Side-chain recognition between a minibinder and an actinomycete heme-binding protein

The target is a heme-binding protein from Actinomycetes: MSTSVTPLTSHDADLLVVAAHRAAETADVKVSVTVLDAGGHLLAFRRDDRAVLISGETSTRKAYTALQLDAPTADLVDAVRPGGPFHTLPTALDRPLLFIAGGVPLHRDGRLIGAIGVGGGAPEQDHQFARAAVEALG

The starting design is a minibinder of 87 residues: GRERKREIAREIAAAVDAALAELDDRLTEMERTGLFIVRALIMGVADSPDDAFGVEFLRRAFERVKEGGFEEAMEPLLRLLDELAGA

The two are predicted to dock like this:
């Protein structure tokens, strides 16, 4: 029997965006943050005024990738390299996936409810900021 | 063996194609894209010497569609995936 799960709300998404930006600010890194719901629809987005221009797009693509594959994008980098089991995936879809760390899926009671993506820092930093936001939401 | 895994992977591919055709407009875009991703990955997973990561990934993709209300369509695919893992 499937158990109903409370969806990710726009209020939750705002909290995630704030928390990710706070983590980045503590590290003196300017980022963009995207939050998507379980259906892949945008719930919240904010680009720091001084974040690199492409970070908005990369944060969104990282969120989508984490959502679609239900895995942190940090965990997928090696799988998509030549010789890896997912090596065909980067070019498999018309909608582009981005296999760079910084995307993290969101779960509630074991169910996927959305994803967050962070762009603008080094990939490892973006991942850490996304993880910090998820932890802050609790 | 490897040849048996490839046979099962082809059956999974065909069953995924059939499910996409049958369920088409009843699937959300995320569910449909998830099945396209399975279709893109299944032969590579079957060819991999260490398929545990790929099999688990494909299982989660089928489980999400099942949880979306398509248990009858997904159960045969989950059984084929178990056969692939055991081959």
């Amino acid at each position: 029997m499937s158990t109903s799960v409370t969806p990710l709300t726009s209020h939750d998404a705002d909290l995630l965006v704030v928390a990710a930006h706070r983590a980045a600010e503590t590290a003196d890194v300017k980022v963009s943050v995207t939050v998507l719901d379980a259906g892949g629809h945008l719930l919240a987005f904010r680009r720091d005024d001084r974040a690199v221009l492409i970070s908005g797009e990369t944060s969104t693509r990282k969120a989508y990738t984490a959502l679609q594959l239900d895995a942190p994008t940090a965990d997928l980098v090696d799988a998509v390299r030549p010789g890896g089991p997912f090596h065909t995936l980067p070019t498999a879809l018309d909608r582009p996936l981005l296999f760079i760390a910084g995307g993290v899926p969101l779960h509630r009671d074991g169910r996927l409810i959305g994803a967050i993506g962070v762009g603008g820092g080094a990939p490892e930093q973006d991942h850490q900021f996304a993880r910090a936001a998820v932890e802050a939401l609790g | 063996g490897r040849e048996r895994k490839r046979e099962i992977a082809r059956e999974i591919a065909a069953a995924v194609d059939a499910a996409l055709a049958e369920l088409d407009d009843r699937l959300t875009e995320m569910e449909r894209t998830g099945l396209f991703i399975v279709r893109a990955l299944i032969m590579g997973v079957a060819d991999s010497p260490d398929d545990a990561f790929g099999v688990e990934f494909l299982r989660r993709a089928f489980e999400r569609v099942k949880e979306g209300g398509f248990e009858e369509a997904m159960e045969p695919l989950l059984r084929l995936l178990d056969e692939l893992a055991g081959a």

The site on the target runs from a helix end and adjoining loop, Leu67 to Asp70, to a largely nonpolar patch around Pro85, Phe86 and Leu89. The binder faces it with helices 2 and 3. All structures and binding outcomes here come from computation, and none has been measured. Each mutant alters the binder and is compared with the working design, the best variant up to that point.

1. The first mutant is Gly44Asp+Phe57Ile. Gly44, on helix 2, grazes target Pro85, while Phe57, on helix 3, rests against target Leu69 and Phe86. In this binder, the pair boosts predicted binding and is carried forward. Asp44 hydrogen-bonds to target Thr88, and Ile57 keeps both of the ring's partners. The added polar contact may help, though neither change is tested alone.

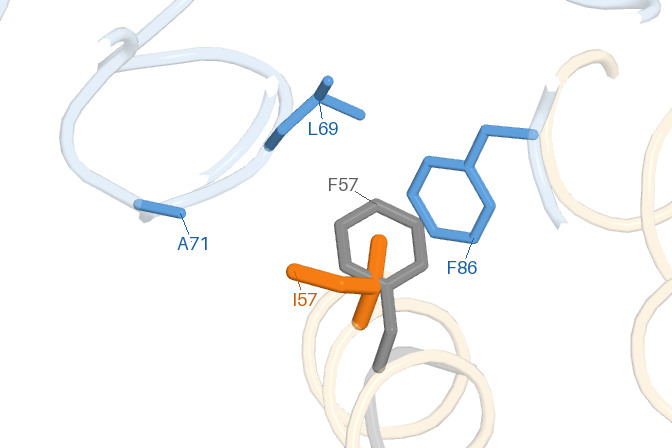
Phe57Ile beside target Leu69, Ala71 and Phe86, with the old side chain gray, the new one orange and target residues blue. The close-ups each come from a single predicted structure, whose polar contacts are dashed; the text follows the consensus of the predictions, so the two can differ.

2. Gly34Arg+Phe36Lys alters helix 2, where the Gly34 backbone hydrogen-bonds to target Gln68 and Phe36 skims target Leu93. The pair is predicted to be highly favorable for binding and joins the working design. Arg34 bonds to the backbone of target Leu67 and Gln68, while Lys36 stays peripheral. Binder Arg60 and Arg64 engage target Asp70, although binder Glu29 loses its salt bridge to target Arg95. Arginine plausibly suits the carbonyls exposed at a helix end, but the credit belongs to the pair.

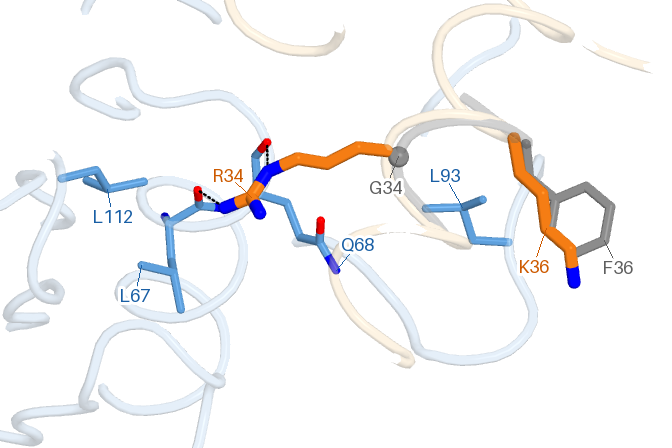
Gly34Arg+Phe36Lys with target Leu67, Gln68, Leu93 and Leu112.

3. Glu29Ile+Phe53Ile replaces a helix 2 glutamate with no lasting target contact and a helix 3 ring lying against target Asp75, Leu76, Ala79 and Phe86. Against the working design, this mutant loses on predicted affinity. Ile53 only brushes that patch. Packing lost with nothing to replace it is a possible cause, though Glu29Ile may contribute.

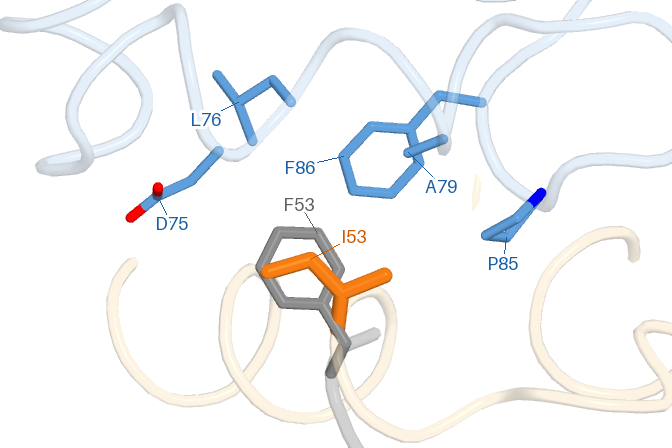
Phe53Ile with target Asp75, Leu76, Ala79 and Phe86.

4. Ile57Val shortens a side chain that touches target Phe86. With this change, the binder is expected to bind less avidly. Val57 still meets target Phe86 and also reaches Leu69, so the contacts do not explain the loss.

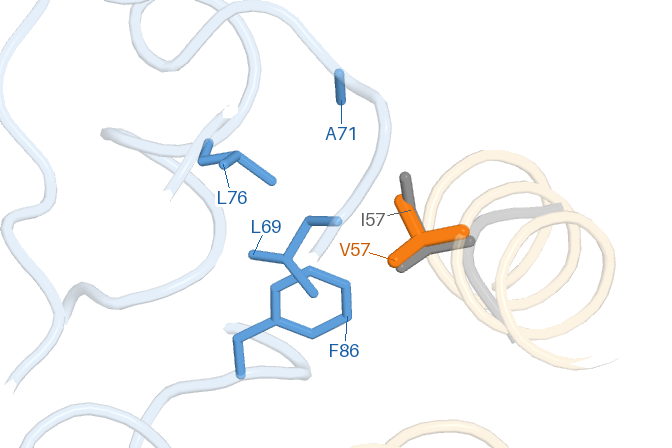
Ile57Val among target Leu69, Ala71, Leu76 and Phe86.

5. Arg34Leu+Asp44His replaces the arginine bonded to the target backbone and the aspartate that now rests on target Pro85. The modelled grip loosens greatly. Leu34 scarcely reaches target Gln68, while His44 lies against target Pro85, His87 and Thr88. A leucine side chain cannot donate hydrogen bonds, which may account for part of the loss.

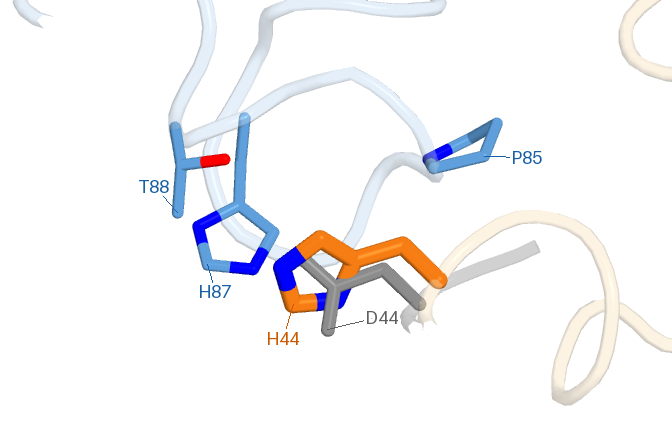
Asp44His with target Pro85, His87 and Thr88.

6. Met30Val+Met43Gln exchanges two helix 2 methionines. Met30 touches target Gly39, Leu67 and Gln68, whereas Met43 has no persistent partner. In this binder, the pair does not appreciably alter predicted binding and is not kept. Val30 retains only target Gly39, and binder Glu29 gains a hydrogen bond to target Tyr64. The long reach of Met30 appears dispensable.

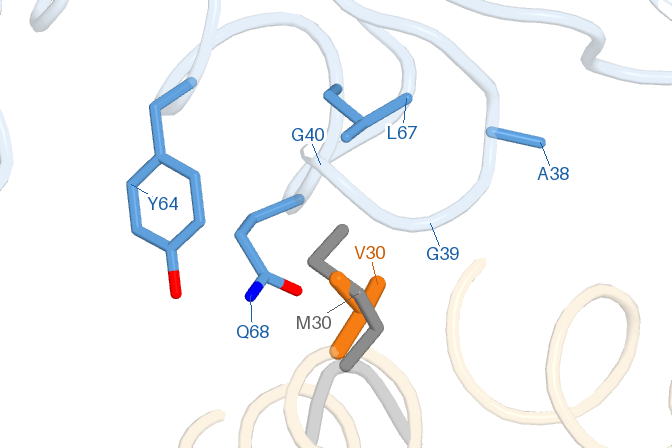
Met30Val near target Gly39, Tyr64, Leu67 and Gln68.

7. Asp44Thr+Arg60Tyr changes the neighbor of target Pro85 and a helix 3 arginine that hydrogen-bonds to the backbone of target Asp70. The combination is computed to be strongly unfavorable for binding. Thr44 touches target Pro85 and Phe86, but Tyr60 makes only glancing contact with target Leu69 and Asp70. Binder Ile37 also parts from target Leu69 and Leu89. The missing hydrogen bond and thinner packing may both matter.

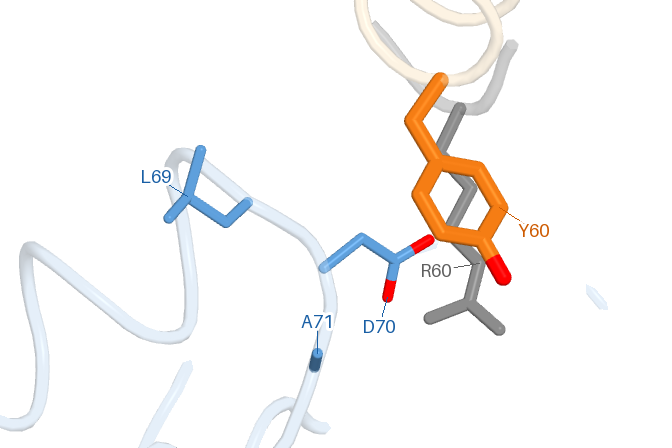
Arg60Tyr beside target Leu69, Asp70 and Ala71.

8. Arg34Ser+Gly54Trp shortens the arginine at the target's helix end and enlarges a helix 3 glycine that grazes target Phe86. Against the working design, the mutant loses heavily on predicted affinity. Ser34 bonds to target Gln68 without reproducing the arginine's backbone bonds. Trp54 covers target Leu76, Ala79, Phe86 and Leu89, while binder Phe53 loses target Ala79 and Phe86. The indole seems partly to displace existing packing.

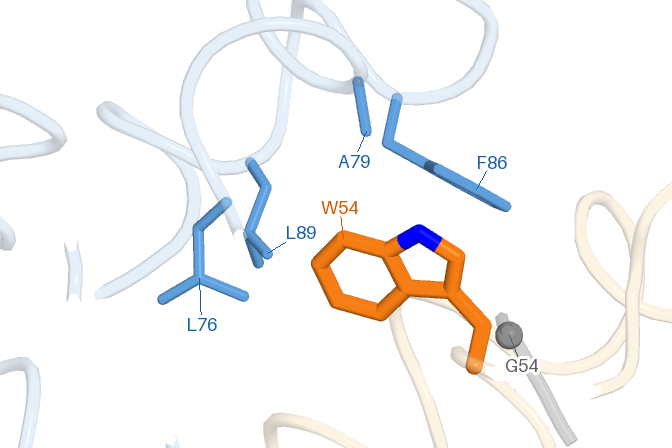
Gly54Trp with target Leu76, Ala79, Phe86 and Leu89.

9. Asp44Leu+Ile57Val alters residues resting on target Pro85 and Phe86, respectively. With both changes, the binder is expected to bind far less avidly. Leu44 contacts target Pro85, His87 and Thr88, and Val57 keeps target Phe86. The loss exceeds that from Ile57Val alone, suggesting that nonpolar bulk is a poor substitute for the short carboxylate at position 44.

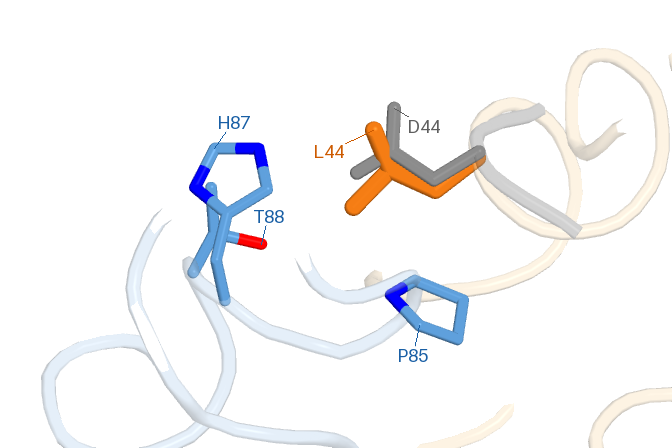
Asp44Leu with target Pro85, His87 and Thr88.

10. Met30Val+Thr33Val places two valines on helix 2, where Met30 meets target Gly39, Leu67 and Gln68, and Thr33 meets target Gln68 and Leu93. The predicted grip neither tightens nor loosens noticeably, and the working design stands. Val30 keeps only target Gly39, and Val33 only target Gln68. The surrendered contacts probably contribute little.

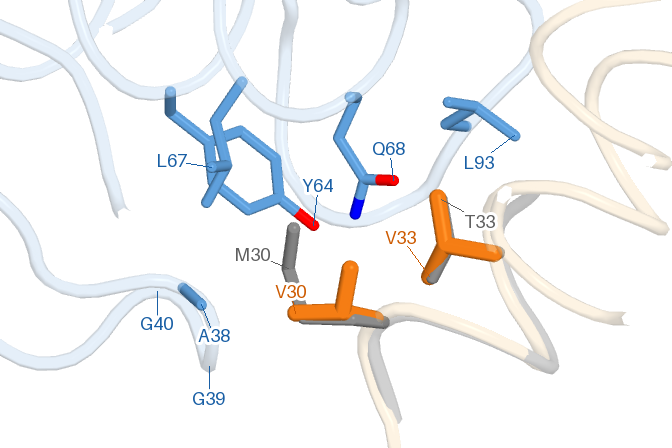
Met30Val+Thr33Val near target Gly39, Leu67, Gln68 and Leu93.

11. Arg60Asn+Glu67Gln neutralizes two helix 3 residues, one bonded to the backbone of target Asp70 and the other salt-bridged to target Arg111. In this binder, the pair sharply reduces predicted binding. Asn60 bonds to the backbone of target Leu69 and Asp70, and Gln67 touches target Arg111 without a salt bridge. Since both positions stay in contact, lost charge complementarity is a likely explanation.

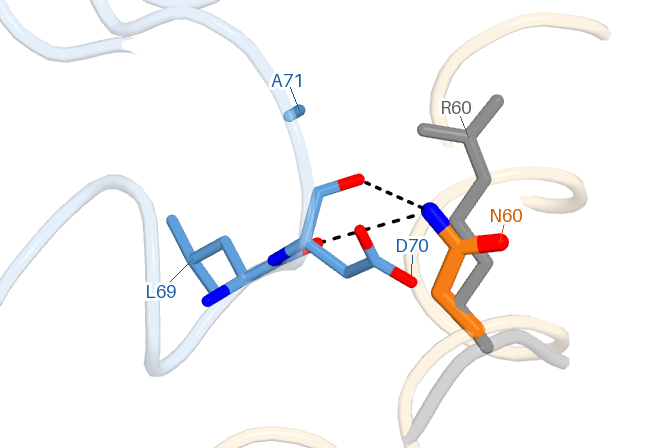
Arg60Asn beside target Leu69, Asp70 and Ala71.

12. Asp44Glu+Phe53Ile lengthens the acid on target Pro85 and removes the ring adjoining target Asp75, Leu76, Ala79 and Phe86. The pair is predicted to be unfavorable for binding. Glu44 only skims target Pro85 through Thr88, and Ile53 hardly reaches target Asp75. A looser fit at either position could be responsible.

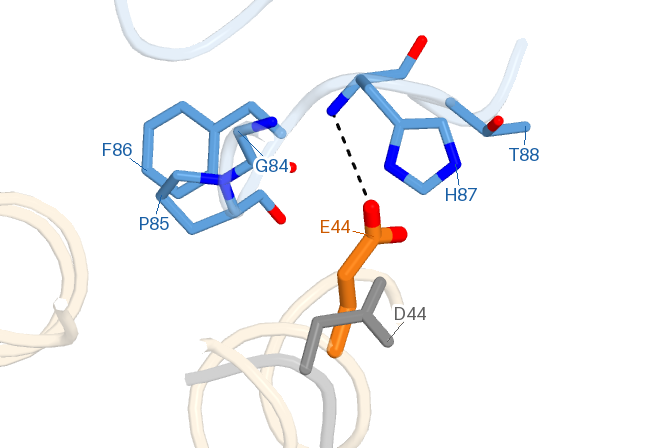
Asp44Glu with target Pro85, Phe86, His87 and Thr88.

13. Leu41Tyr+Phe53Val changes a helix 2 leucine lying on target Phe86 and Leu89, together with the ring that spans target Asp75, Leu76, Ala79 and Phe86. The mutant wins on predicted affinity and becomes the working design. Tyr41 keeps the leucine's partners and hydrogen-bonds to target Thr88 and the backbone of target Leu89. Val53 makes little contact, and binder Glu67 loses its salt bridge, but binder Ser48 and Leu58 now meet target Pro85 and Phe86, respectively. The ring at position 53 can apparently be spared when other contacts compensate.

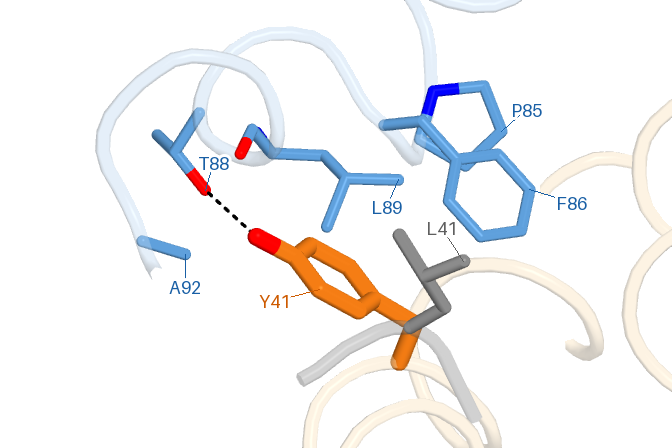
Leu41Tyr among target Phe86, Thr88 and Leu89.

14. Glu71Leu replaces a helix 4 residue with no stable target contact. With this change, the binder is expected to bind much less avidly. Leu71 has no stable partner either, so direct contacts offer no explanation. Elsewhere, binder Tyr41 loses its bond to target Thr88 and binder Glu29 approaches the like-charged target Asp94, suggesting an indirect shift in the fit.

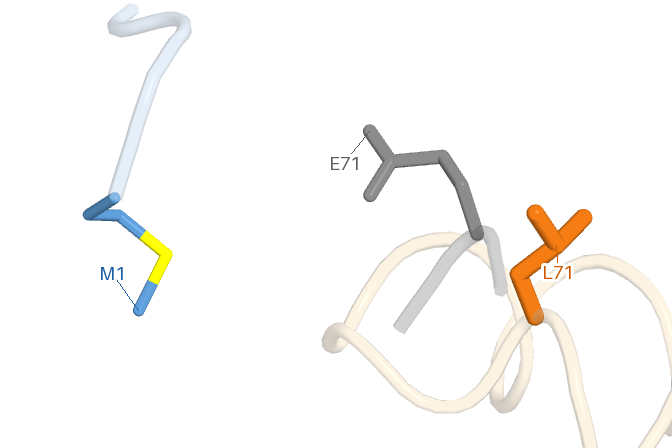
Glu71Leu shown with target Met1.

15. Tyr41Ser removes the ring that lies on target Phe86 and Leu89 and hydrogen-bonds to target Thr88 and Leu89. The modelled grip tightens, and the change is kept. Ser41 touches only target Phe86, but binder Asp44 gains a hydrogen bond to target His87, and binder Ile37 regains target Leu69. The smaller residue may let its neighbors settle more closely.

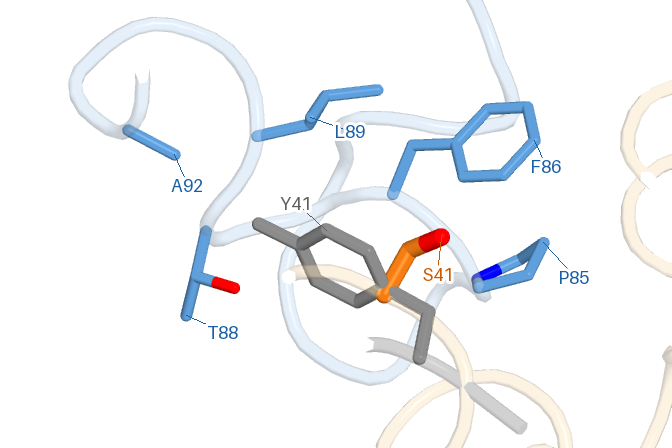
Tyr41Ser among target Phe86, Thr88 and Leu89.

16. Arg34Glu reverses the charge of the residue bonded to the backbone of target Leu67 and Gln68. The change is computed to be very unfavorable for binding. Glu34 hydrogen-bonds to target Gln68, but the arginine's backbone bonds are gone. This mutant isolates position 34 and supports the inference that the helix end prefers a long, positively charged donor.

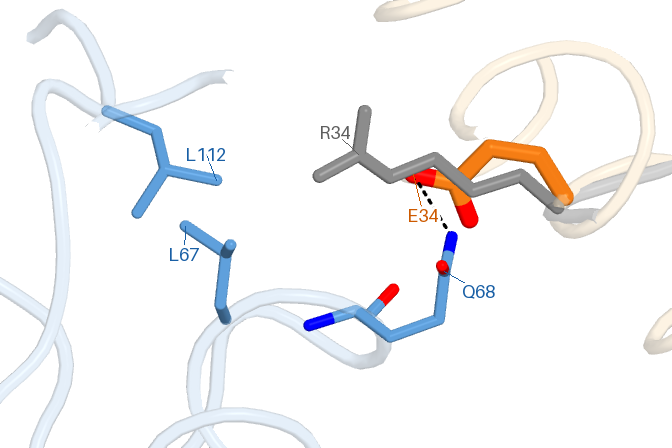
Arg34Glu with target Leu67, Gln68 and Leu112.

17. Arg34Gln+Glu67Leu replaces the same backbone-bonded arginine and the glutamate that is again salt-bridged to target Arg111. Against the working design, the mutant loses on predicted affinity. Gln34 bonds to target Gln68, including its backbone, but misses target Leu67. The new leucine finds no steady partner, and binder Arg64 loses its salt bridge to target Asp70. Glutamine may be a partial substitute for arginine, though the two changes cannot be separated.

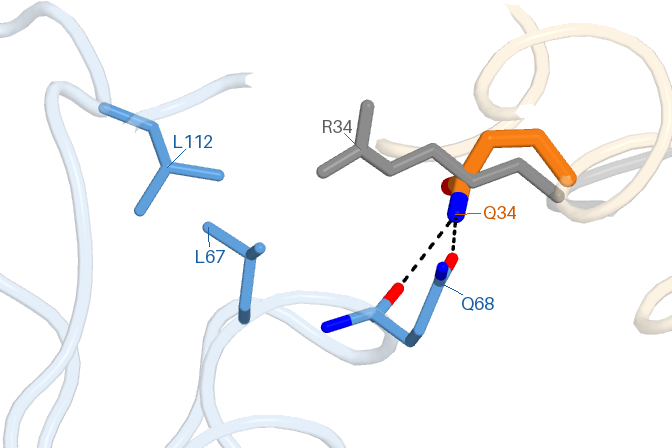
Arg34Gln with target Leu67, Gln68 and Leu112.

The best design overall is mutant 15, which carries Gly34Arg+Phe36Lys+Leu41Ser+Gly44Asp+Phe53Val+Phe57Ile relative to the start. It is predicted to bind far better than the starting design, and its interface is modelled with confidence.

Its sequence is: GRERKREIAREIAAAVDAALAELDDRLTEMERTRLKIVRASIMDVADSPDDAVGVEILRRAFERVKEGGFEEAMEPLLRLLDELAGA

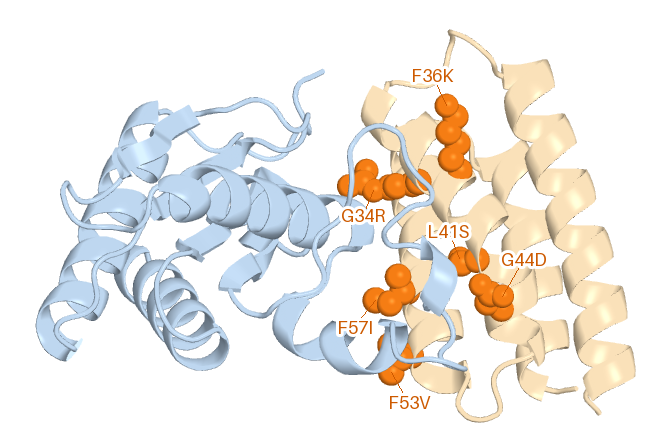
The whole final complex, with the target pale blue, the binder pale orange and side chains that differ from the start as orange spheres.

The predictions favor a binder that combines nonpolar packing with well-placed charged groups. Binder Ile37 and Ile57 supply much of the packing, together covering target Leu69, Leu76, Phe86, Leu89 and Leu93. Arginine at position 34 bonds to the target backbone at Leu67 and Gln68, and aspartate at 44 bonds to target His87 and Thr88. On helix 3, Arg60 and Arg64 face target Asp70 and Glu67 pairs with target Arg111, although positions 60 and 67 are varied only in pairs and 64 not at all. Serine is preferred to tyrosine at binder position 41, while 30, 33 and 53 accept valine in the combinations tried.

The predictions disfavor an acid at binder position 34, valine at 57 and leucine at 71, even though that last position makes no steady contact. Every mutant that replaces binder Arg34, Asp44, Arg60 or Glu67 is also predicted to bind more weakly, including those in which the substitute touches more of the target.